The target is epoxyqueuosine reductase QueH from Dehalococcoides mccartyi. The site considered here is a stretch of helix and the loop after it, with a few residues from a nearby helix and strand.

Target sequence: MAPKLLLHGCCAHCTAYSFKYWQEQGFAVSVYWYNPNIHPFMEHQSRLEAMRKLSAEMGFELITEPSYHMAEYFKNVSANVDGRCRICFDMRLGQTAAYAAGHGYEYFSSSLFISPHQKHQDAVCSAEALAKETGVRFAYADLRKRYSDSRHITKPLDLYRQQYCGCVYSEYERFGKPNSPA

The binder is an antibody Fv, starting as: VH: EVQLLESGGGLVQPGGSLRLSCAASGFTFSAYEMSWVRQAPGKGLEWVSDISYSGYTIYYADSVKGRFTISRDNSKNTLYLQMNSLRAEDTAVYYCARDRGLWSGYDFDYWGQGTTVTVSS VL: QAVLTQPASLSASPGASASLTCTLRSGINVGTYRIYWYQQKPGSPPQYLLRYKSDSDKQQGSGVPSRFSGSKDASANAGILLISGLQSEDEADYYCMIWYSDAYVFGGGTKLTVL

Modelled complex:
């Protein structure tokens, strides 16, 4: 039987090629949605609906968390907004690794590792620490040079296109500075 | 065949420095975490430090934090331990141990033969 | 208090079984940890034997005889290495290990004497 891999899906646009890559490496891949970092709620729902559309088109299992957990995100990051990215990775990848450990997944990974816009090293450090803690293996590949391949898959599907990383802090950083383009 | 070969041990005075190396072969070195484990004469095993396959995550035993630096060069299949401010209690055989890998392997499933460090005035 | 405690020595007869214990400190639940076991003979590096968390989460080291097995005694808060059908070459030091609080921690080791 193919080894089971739980793939955290940060968004549909990053997941499309990431899923294909791990499937081509011989894994039985399920995609896990847990993104309490996406605000406001309507933005979270728009990105989740894009992921559901992708799941239907590519035929992968999509596992969703019943609750949004926005309040927990703010509780964890509000005292250290400048350092929030590591905390955010710890939350999202931590839940993924814990689910993998509890449901017979030998491996976990994330679509975060295809993104040219994420703090790649921080995400790797988070995943490595969680693998050691949980005993689930972290399947790593640096897919940042393959981001355009993911967009090639998603472009014909006319999916919702996100405009910022996900959190309201990143929204302000992108759009709230003087003379920022609209 | 997995092989790990430590080198760089020797006699050094307290406060001195040494750099240990571990040459790895027979496996894809860049896919495995690596550790140093030491054993003082007549004593048990004591873990020293671990470095992830990427080098991004590093752990140290409290007894060596601030004095020892683990590193790796994946292009040369080599693990390093820079030991500074050496003390008599650092006297031990230092083993290179392969930790878990991305695809296979289990914690400390292969060990080198060790290199001896003696800290004596 | 030490994180892992092993008896310093244990003796058993050839052909018998030896049960080596690795007791976790009060407040650390053995049920949540993978217990790793290593064998070391004089003048040689340690060798990996096996790991055990549960019957569904265990692994035997390459070339390690099936007479070596792992288990846990929850009431004693201990991991157990069982060696059945003891042979003279089983005389060695045995170490347990866990990952705890961002560190690998070894037990003090048990010297097993066969005779």

All structures and binding outcomes here are computer predictions, not measurements. Numbering is sequential along each chain; binder residues are marked VH or VL, and unmarked residues are the target's.

## Step 1: Two neighbours in CDR-H2

The starting design has no reliable pose, so its contacts are unknown. What does VH Y56N + VH T57K do?

Result: The prediction is equally poor. An amide and a positive charge here leave the pose unsettled, and the start remains the current lead.

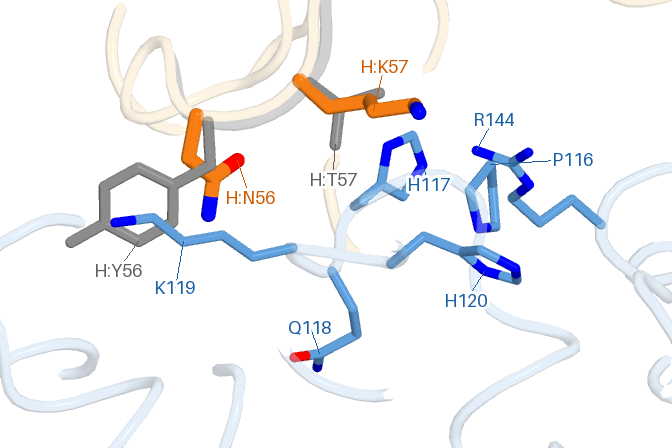
VH Y56N + VH T57K near target His117, Gln118 and Lys119, with the old binder overlaid on the new pose, old side chains gray, new ones orange and target residues blue. These views use one predicted model apiece and draw its polar contacts as dashes; the description keeps to bonds found in a majority of the models.

## Step 2: Bulk in CDR-H3

What about enlarging two loop residues, also without known contacts, through VH G101A + VH L102F?

Result: By the score it is just as poor, still with no dependable pose. Neither substitution is kept.

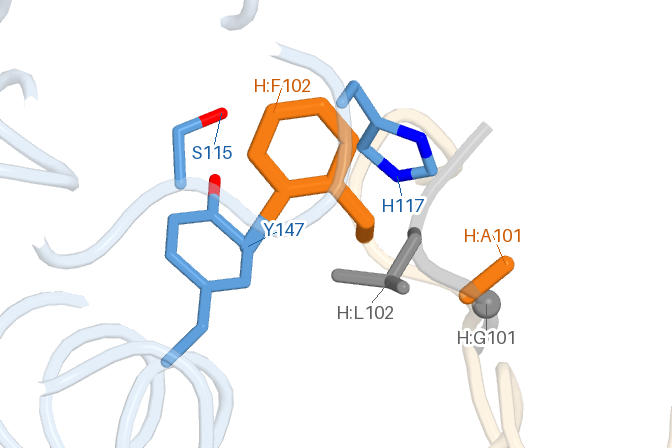
VH G101A + VH L102F near target Ser115, His117 and Tyr147, with the old binder overlaid on the new pose.

## Step 3: A larger ring and a charge reversal

Again with no known contacts to go on, how does VH Y56W + VL D102K fare?

Result: It comes out far ahead in the prediction and becomes the current lead. VH Trp56 rests against Gln121 and Val124 on the target helix, while VL Lys102, in CDR-L3, grazes Glu133. The broad indole plausibly covers nonpolar surface, and the lysine may relieve repulsion between acids, but their contributions are not separated.

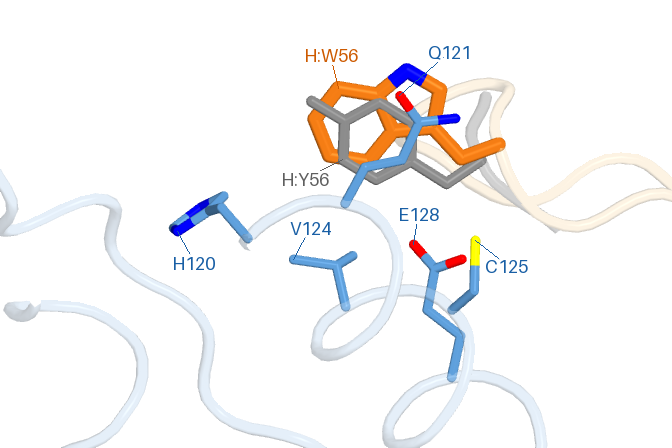
VH Y56W with target His120, Gln121, Val124, Cys125 and Glu128.

## Step 4: An amide and an acid

VH Trp56 lies against Gln121 and Val124. In CDR-H3, VH Arg100 hydrogen-bonds to the Ala131 backbone and presses against the like-charged Lys132. What follows from VH W56N + VH R100D?

Result: The pair is predicted to impair binding greatly and is dropped. No reliable pose remains. Losing the ring, the arginine's hydrogen bond or both may outweigh any relief of charge repulsion.

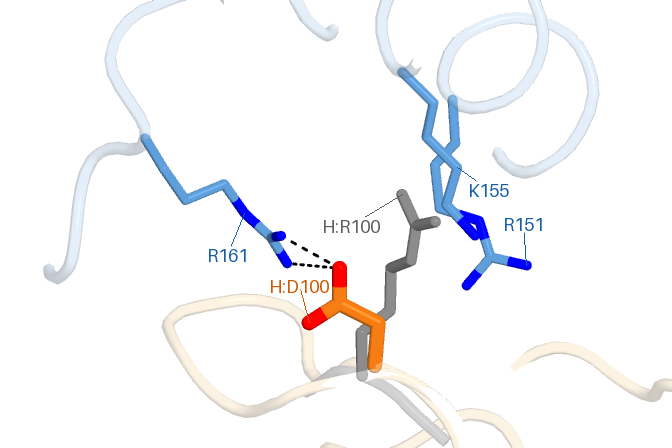
VH R100D near target Arg151, Lys155 and Arg161, with the old binder overlaid on the new pose.

## Step 5: A smaller ring and a glutamate

VH Trp56 covers the helix, and VH Gly101 makes a backbone hydrogen bond to Arg137. What does VH W56H + VH G101E do?

Result: This variant is far inferior by the score, with no settled pose, so the current lead stays. Histidine offers less surface, and glutamate may crowd the loop; either could be responsible.

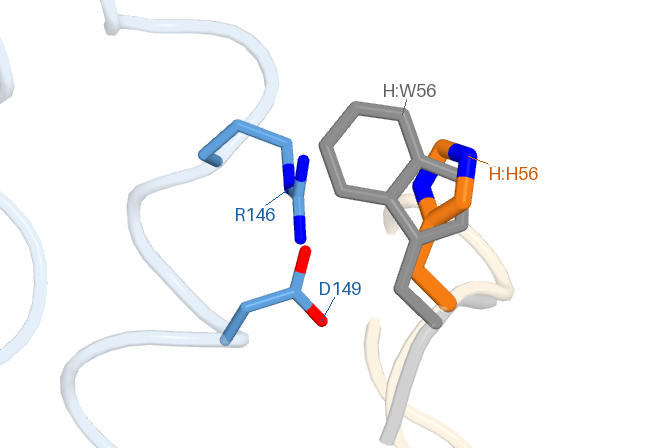
VH W56H near target Arg146 and Asp149, with the old binder overlaid on the new pose.

## Step 6: Across the VH loops

VH Ala31 has no lasting contact, VH Tyr53 leans on Glu128, and VH Tyr106 brushes Arg137. How does VH A31K + VH Y53S + VH Y106D compare?

Result: It is about level in the prediction and is not kept. VH Ser53 just reaches Glu128, while the other two make no stable contact. Neither tyrosine appears essential.

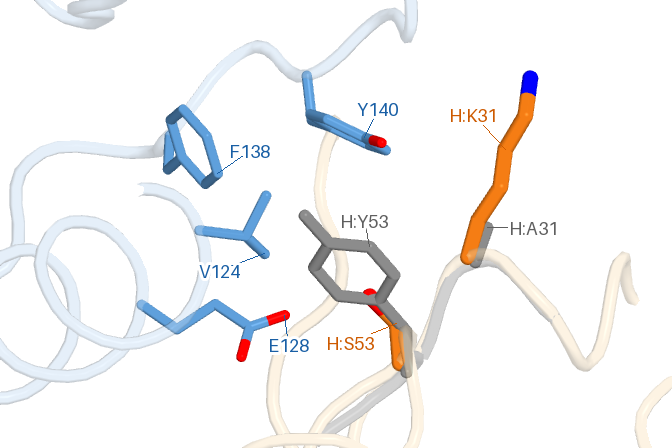
VH Y53S + VH A31K with target Val124, Glu128, Phe138 and Tyr140.

## Step 7: CDR-H2 with CDR-L2

VH Tyr53 rests on Glu128, and VL Asp57 has no regular target partner. What comes of VH Y53S + VL D57N?

Result: It is expected to be a stronger binder and becomes the current lead. VH Ser53 only grazes Glu128, and VL Asn57 has no lasting contact. Elsewhere, VH Arg100 leaves Lys132 to lie against Gly135 and hydrogen-bond to its backbone, while VH Tyr59 replaces VL Tyr104 in packing against Lys132. Separating two positive charges may explain the gain, though neither substitution can take sole credit.

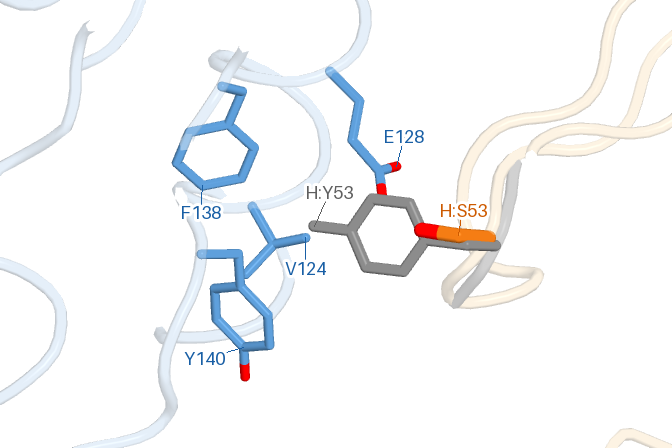
VH Y53S with target Val124, Glu128, Phe138 and Tyr140.

## Step 8: CDR-H1 and CDR-H3

VH Ala31 lacks a stable contact, VH Ser104 makes a backbone hydrogen bond to Arg137, and VH Tyr106 skims that arginine. What does VH A31H + VH S104K + VH Y106E change?

Result: Predicted binding is much the same, and the current lead stands. VH His31 finds no partner, VH Lys104 keeps the bond, and VH Glu106 skims Arg137. A backbone bond probably depends little on this side chain.

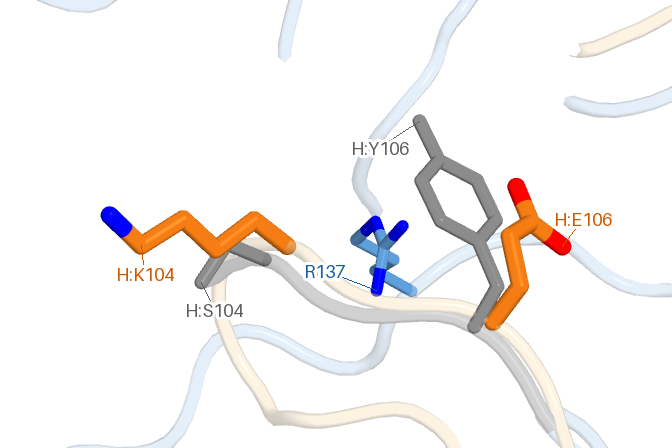
VH S104K + VH Y106E with target Arg137.

## Step 9: An amide and a reversion

VH Ser53 lightly touches Glu128, and VL Asn57 has no lasting contact. How does VH S53N + VL N57D fare?

Result: It comes out behind in the prediction and is discarded. Direct contacts are unchanged, but the rearrangement of step 7 reverses: VH Arg100 leaves Gly135 for Lys132, and VL Tyr104 takes over from VH Tyr59. Renewed repulsion is a plausible cause. Together with step 6, this hints that VL Asn57 matters indirectly, although it is never changed alone.

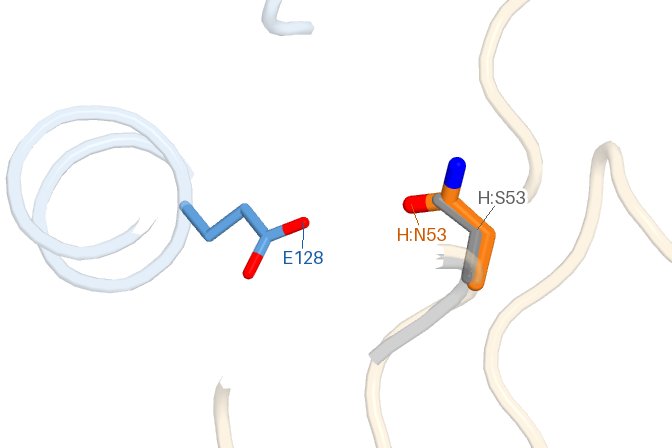
VH S53N with target Glu128.

## Step 10: One methyl group

VH Ser52, in CDR-H2, sits against Glu128 and hydrogen-bonds to it. What does VH S52T do?

Result: The two are roughly tied by the score, so serine stays. Threonine keeps both interactions, presumably because it retains the hydroxyl. VL Tyr104 gains packing against Lys132, while VH Thr57 loses its packing against Glu128.

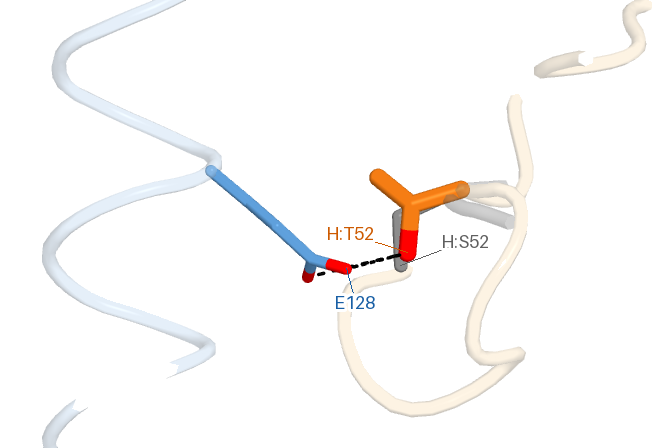
VH S52T with target Glu128.

## Step 11: A methyl group and an acid

VH Ser54 hydrogen-bonds to Glu128, and VH Tyr106 brushes Arg137. What about VH S54T + VH Y106E?

Result: The pair is predicted to improve binding and becomes the current lead. VH Thr54 keeps the bond and adds packing against Tyr140, while VH Glu106 only brushes Arg137. VL Arg34 loses a hydrogen bond to the Thr134 backbone. The added methyl is the likelier contributor, since VH Y106E also appears in the neutral step 8, but it is not tested alone.

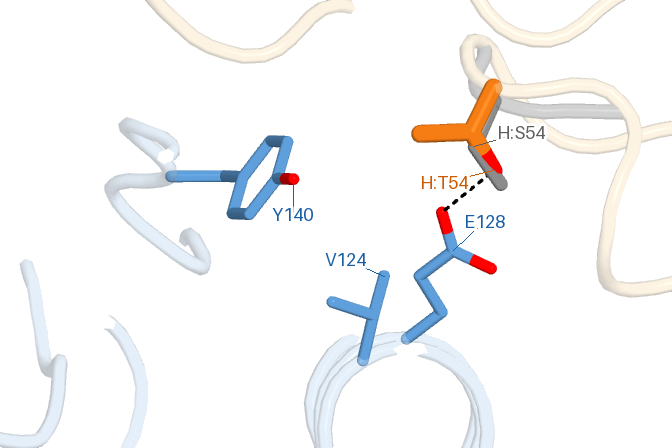
VH S54T with target Val124, Glu128 and Tyr140.

## Step 12: Charges in three loops

VH Ala31, VH Asp107 and VL Thr32 make no persistent target contact. What follows from VH A31D + VH D107E + VL T32K?

Result: The prediction hardly moves, and none is carried forward. The new side chains also lack stable partners, although VL Arg34 regains its bond to Thr134.

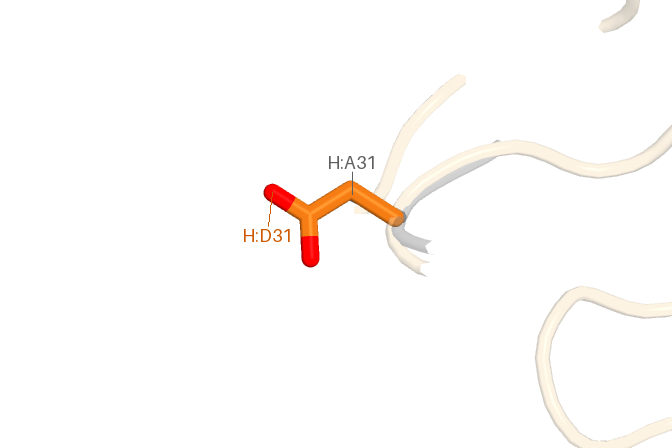
VH A31D, with no target residue near enough to draw.

## Step 13: Lysines in CDR-H1 and CDR-L1

Neither VH Ser30 nor VL Thr32 consistently touches the target. How does VH S30K + VL T32K compare?

Result: It is expected to bind about as well, and the current lead is retained. Neither lysine engages the target. The bond from VL Arg34 to Thr134 returns again, suggesting that it counts for little.

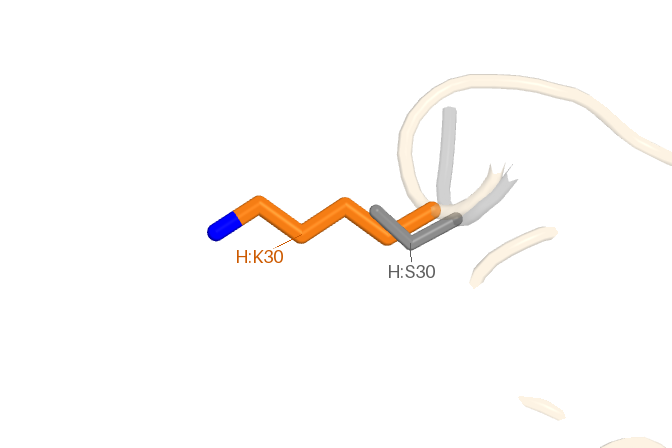
VH S30K, with no target residue near enough to draw.

## Step 14: Two lysines and a serine

VH Ala31 has no lasting contact, VH Ser53 grazes Glu128, and VH Thr54 bonds to Glu128 while resting on Tyr140. What does VH A31K + VH S53K + VH T54S do?

Result: It is expected to be a much weaker binder, has no reliable pose and is dropped. VH Lys31 and VH Ser54 both occur in earlier designs with defined poses, so suspicion falls on VH Lys53. Its long side chain may not fit despite the nearby acid, but there are no contacts to confirm this.

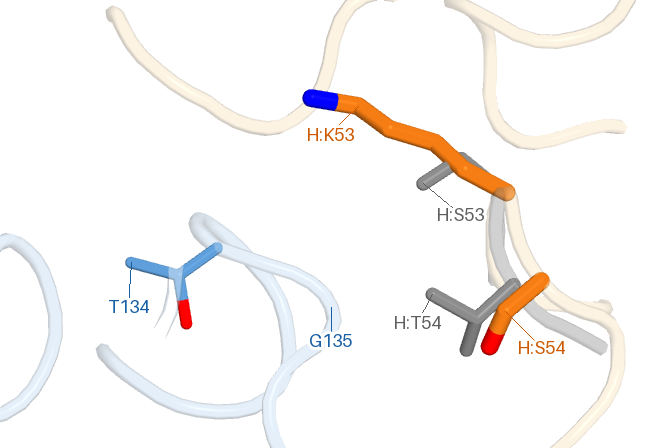
VH T54S + VH S53K near target Thr134 and Gly135, with the old binder overlaid on the new pose.

## What does this target want?

The best design is that of step 11, far ahead of the start in the prediction and with a confidently modelled interface. It carries VH Y53S + VH S54T + VH Y56W + VH Y106E + VL D57N + VL D102K.

Final sequence: VH: EVQLLESGGGLVQPGGSLRLSCAASGFTFSAYEMSWVRQAPGKGLEWVSDISSTGWTIYYADSVKGRFTISRDNSKNTLYLQMNSLRAEDTAVYYCARDRGLWSGEDFDYWGQGTTVTVSS VL: QAVLTQPASLSASPGASASLTCTLRSGINVGTYRIYWYQQKPGSPPQYLLRYKSDSNKQQGSGVPSRFSGSKDASANAGILLISGLQSEDEADYYCMIWYSKAYVFGGGTKLTVL

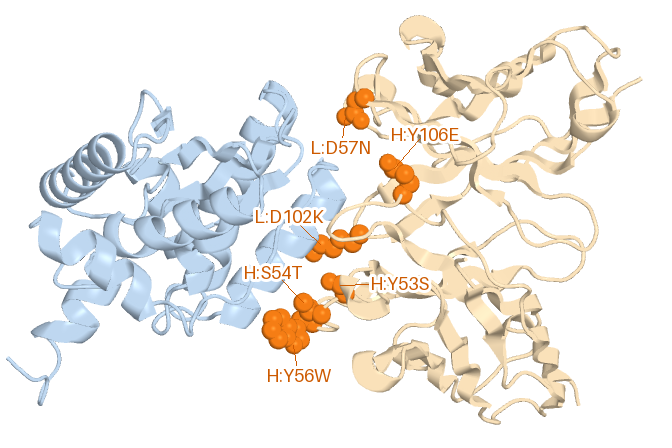
The final complex, with the target pale blue, the binder pale orange and side chains that differ from the start as orange spheres.

Along the helix, the predictions favor a large aromatic, VH Trp56, over His120, Gln121 and Val124. Small hydroxyl residues, VH Ser52, VH Thr54 and VH Thr57, hydrogen-bond to Glu128, with VH Thr54 also reaching Tyr140. Lys132 takes salt bridges from VH Glu33, VH Asp50 and VH Asp99, and is surrounded by VH Tyr59, VL Trp99 and VL Tyr104.

At the target loop, VH Gly101, VH Ser104 and VH Gly105 make backbone hydrogen bonds to Arg137, while VH Trp103 nestles among Trp22, Phe27, Tyr107 and Ala139. This tryptophan and the acids and aromatics around Lys132 are never varied, so their roles rest on modelled contacts alone.

The predictions also favor the small VH Ser53 paired with the neutral VL Asn57, with VH Arg100 away from Lys132. They disfavor the combinations that shrink VH Trp56 while placing an acid at VH 100 or 101, and the one that puts lysine at VH 53. Adding charges at VH 30, VH 31 or VL 32, outside the contact surface, brings no predicted gain.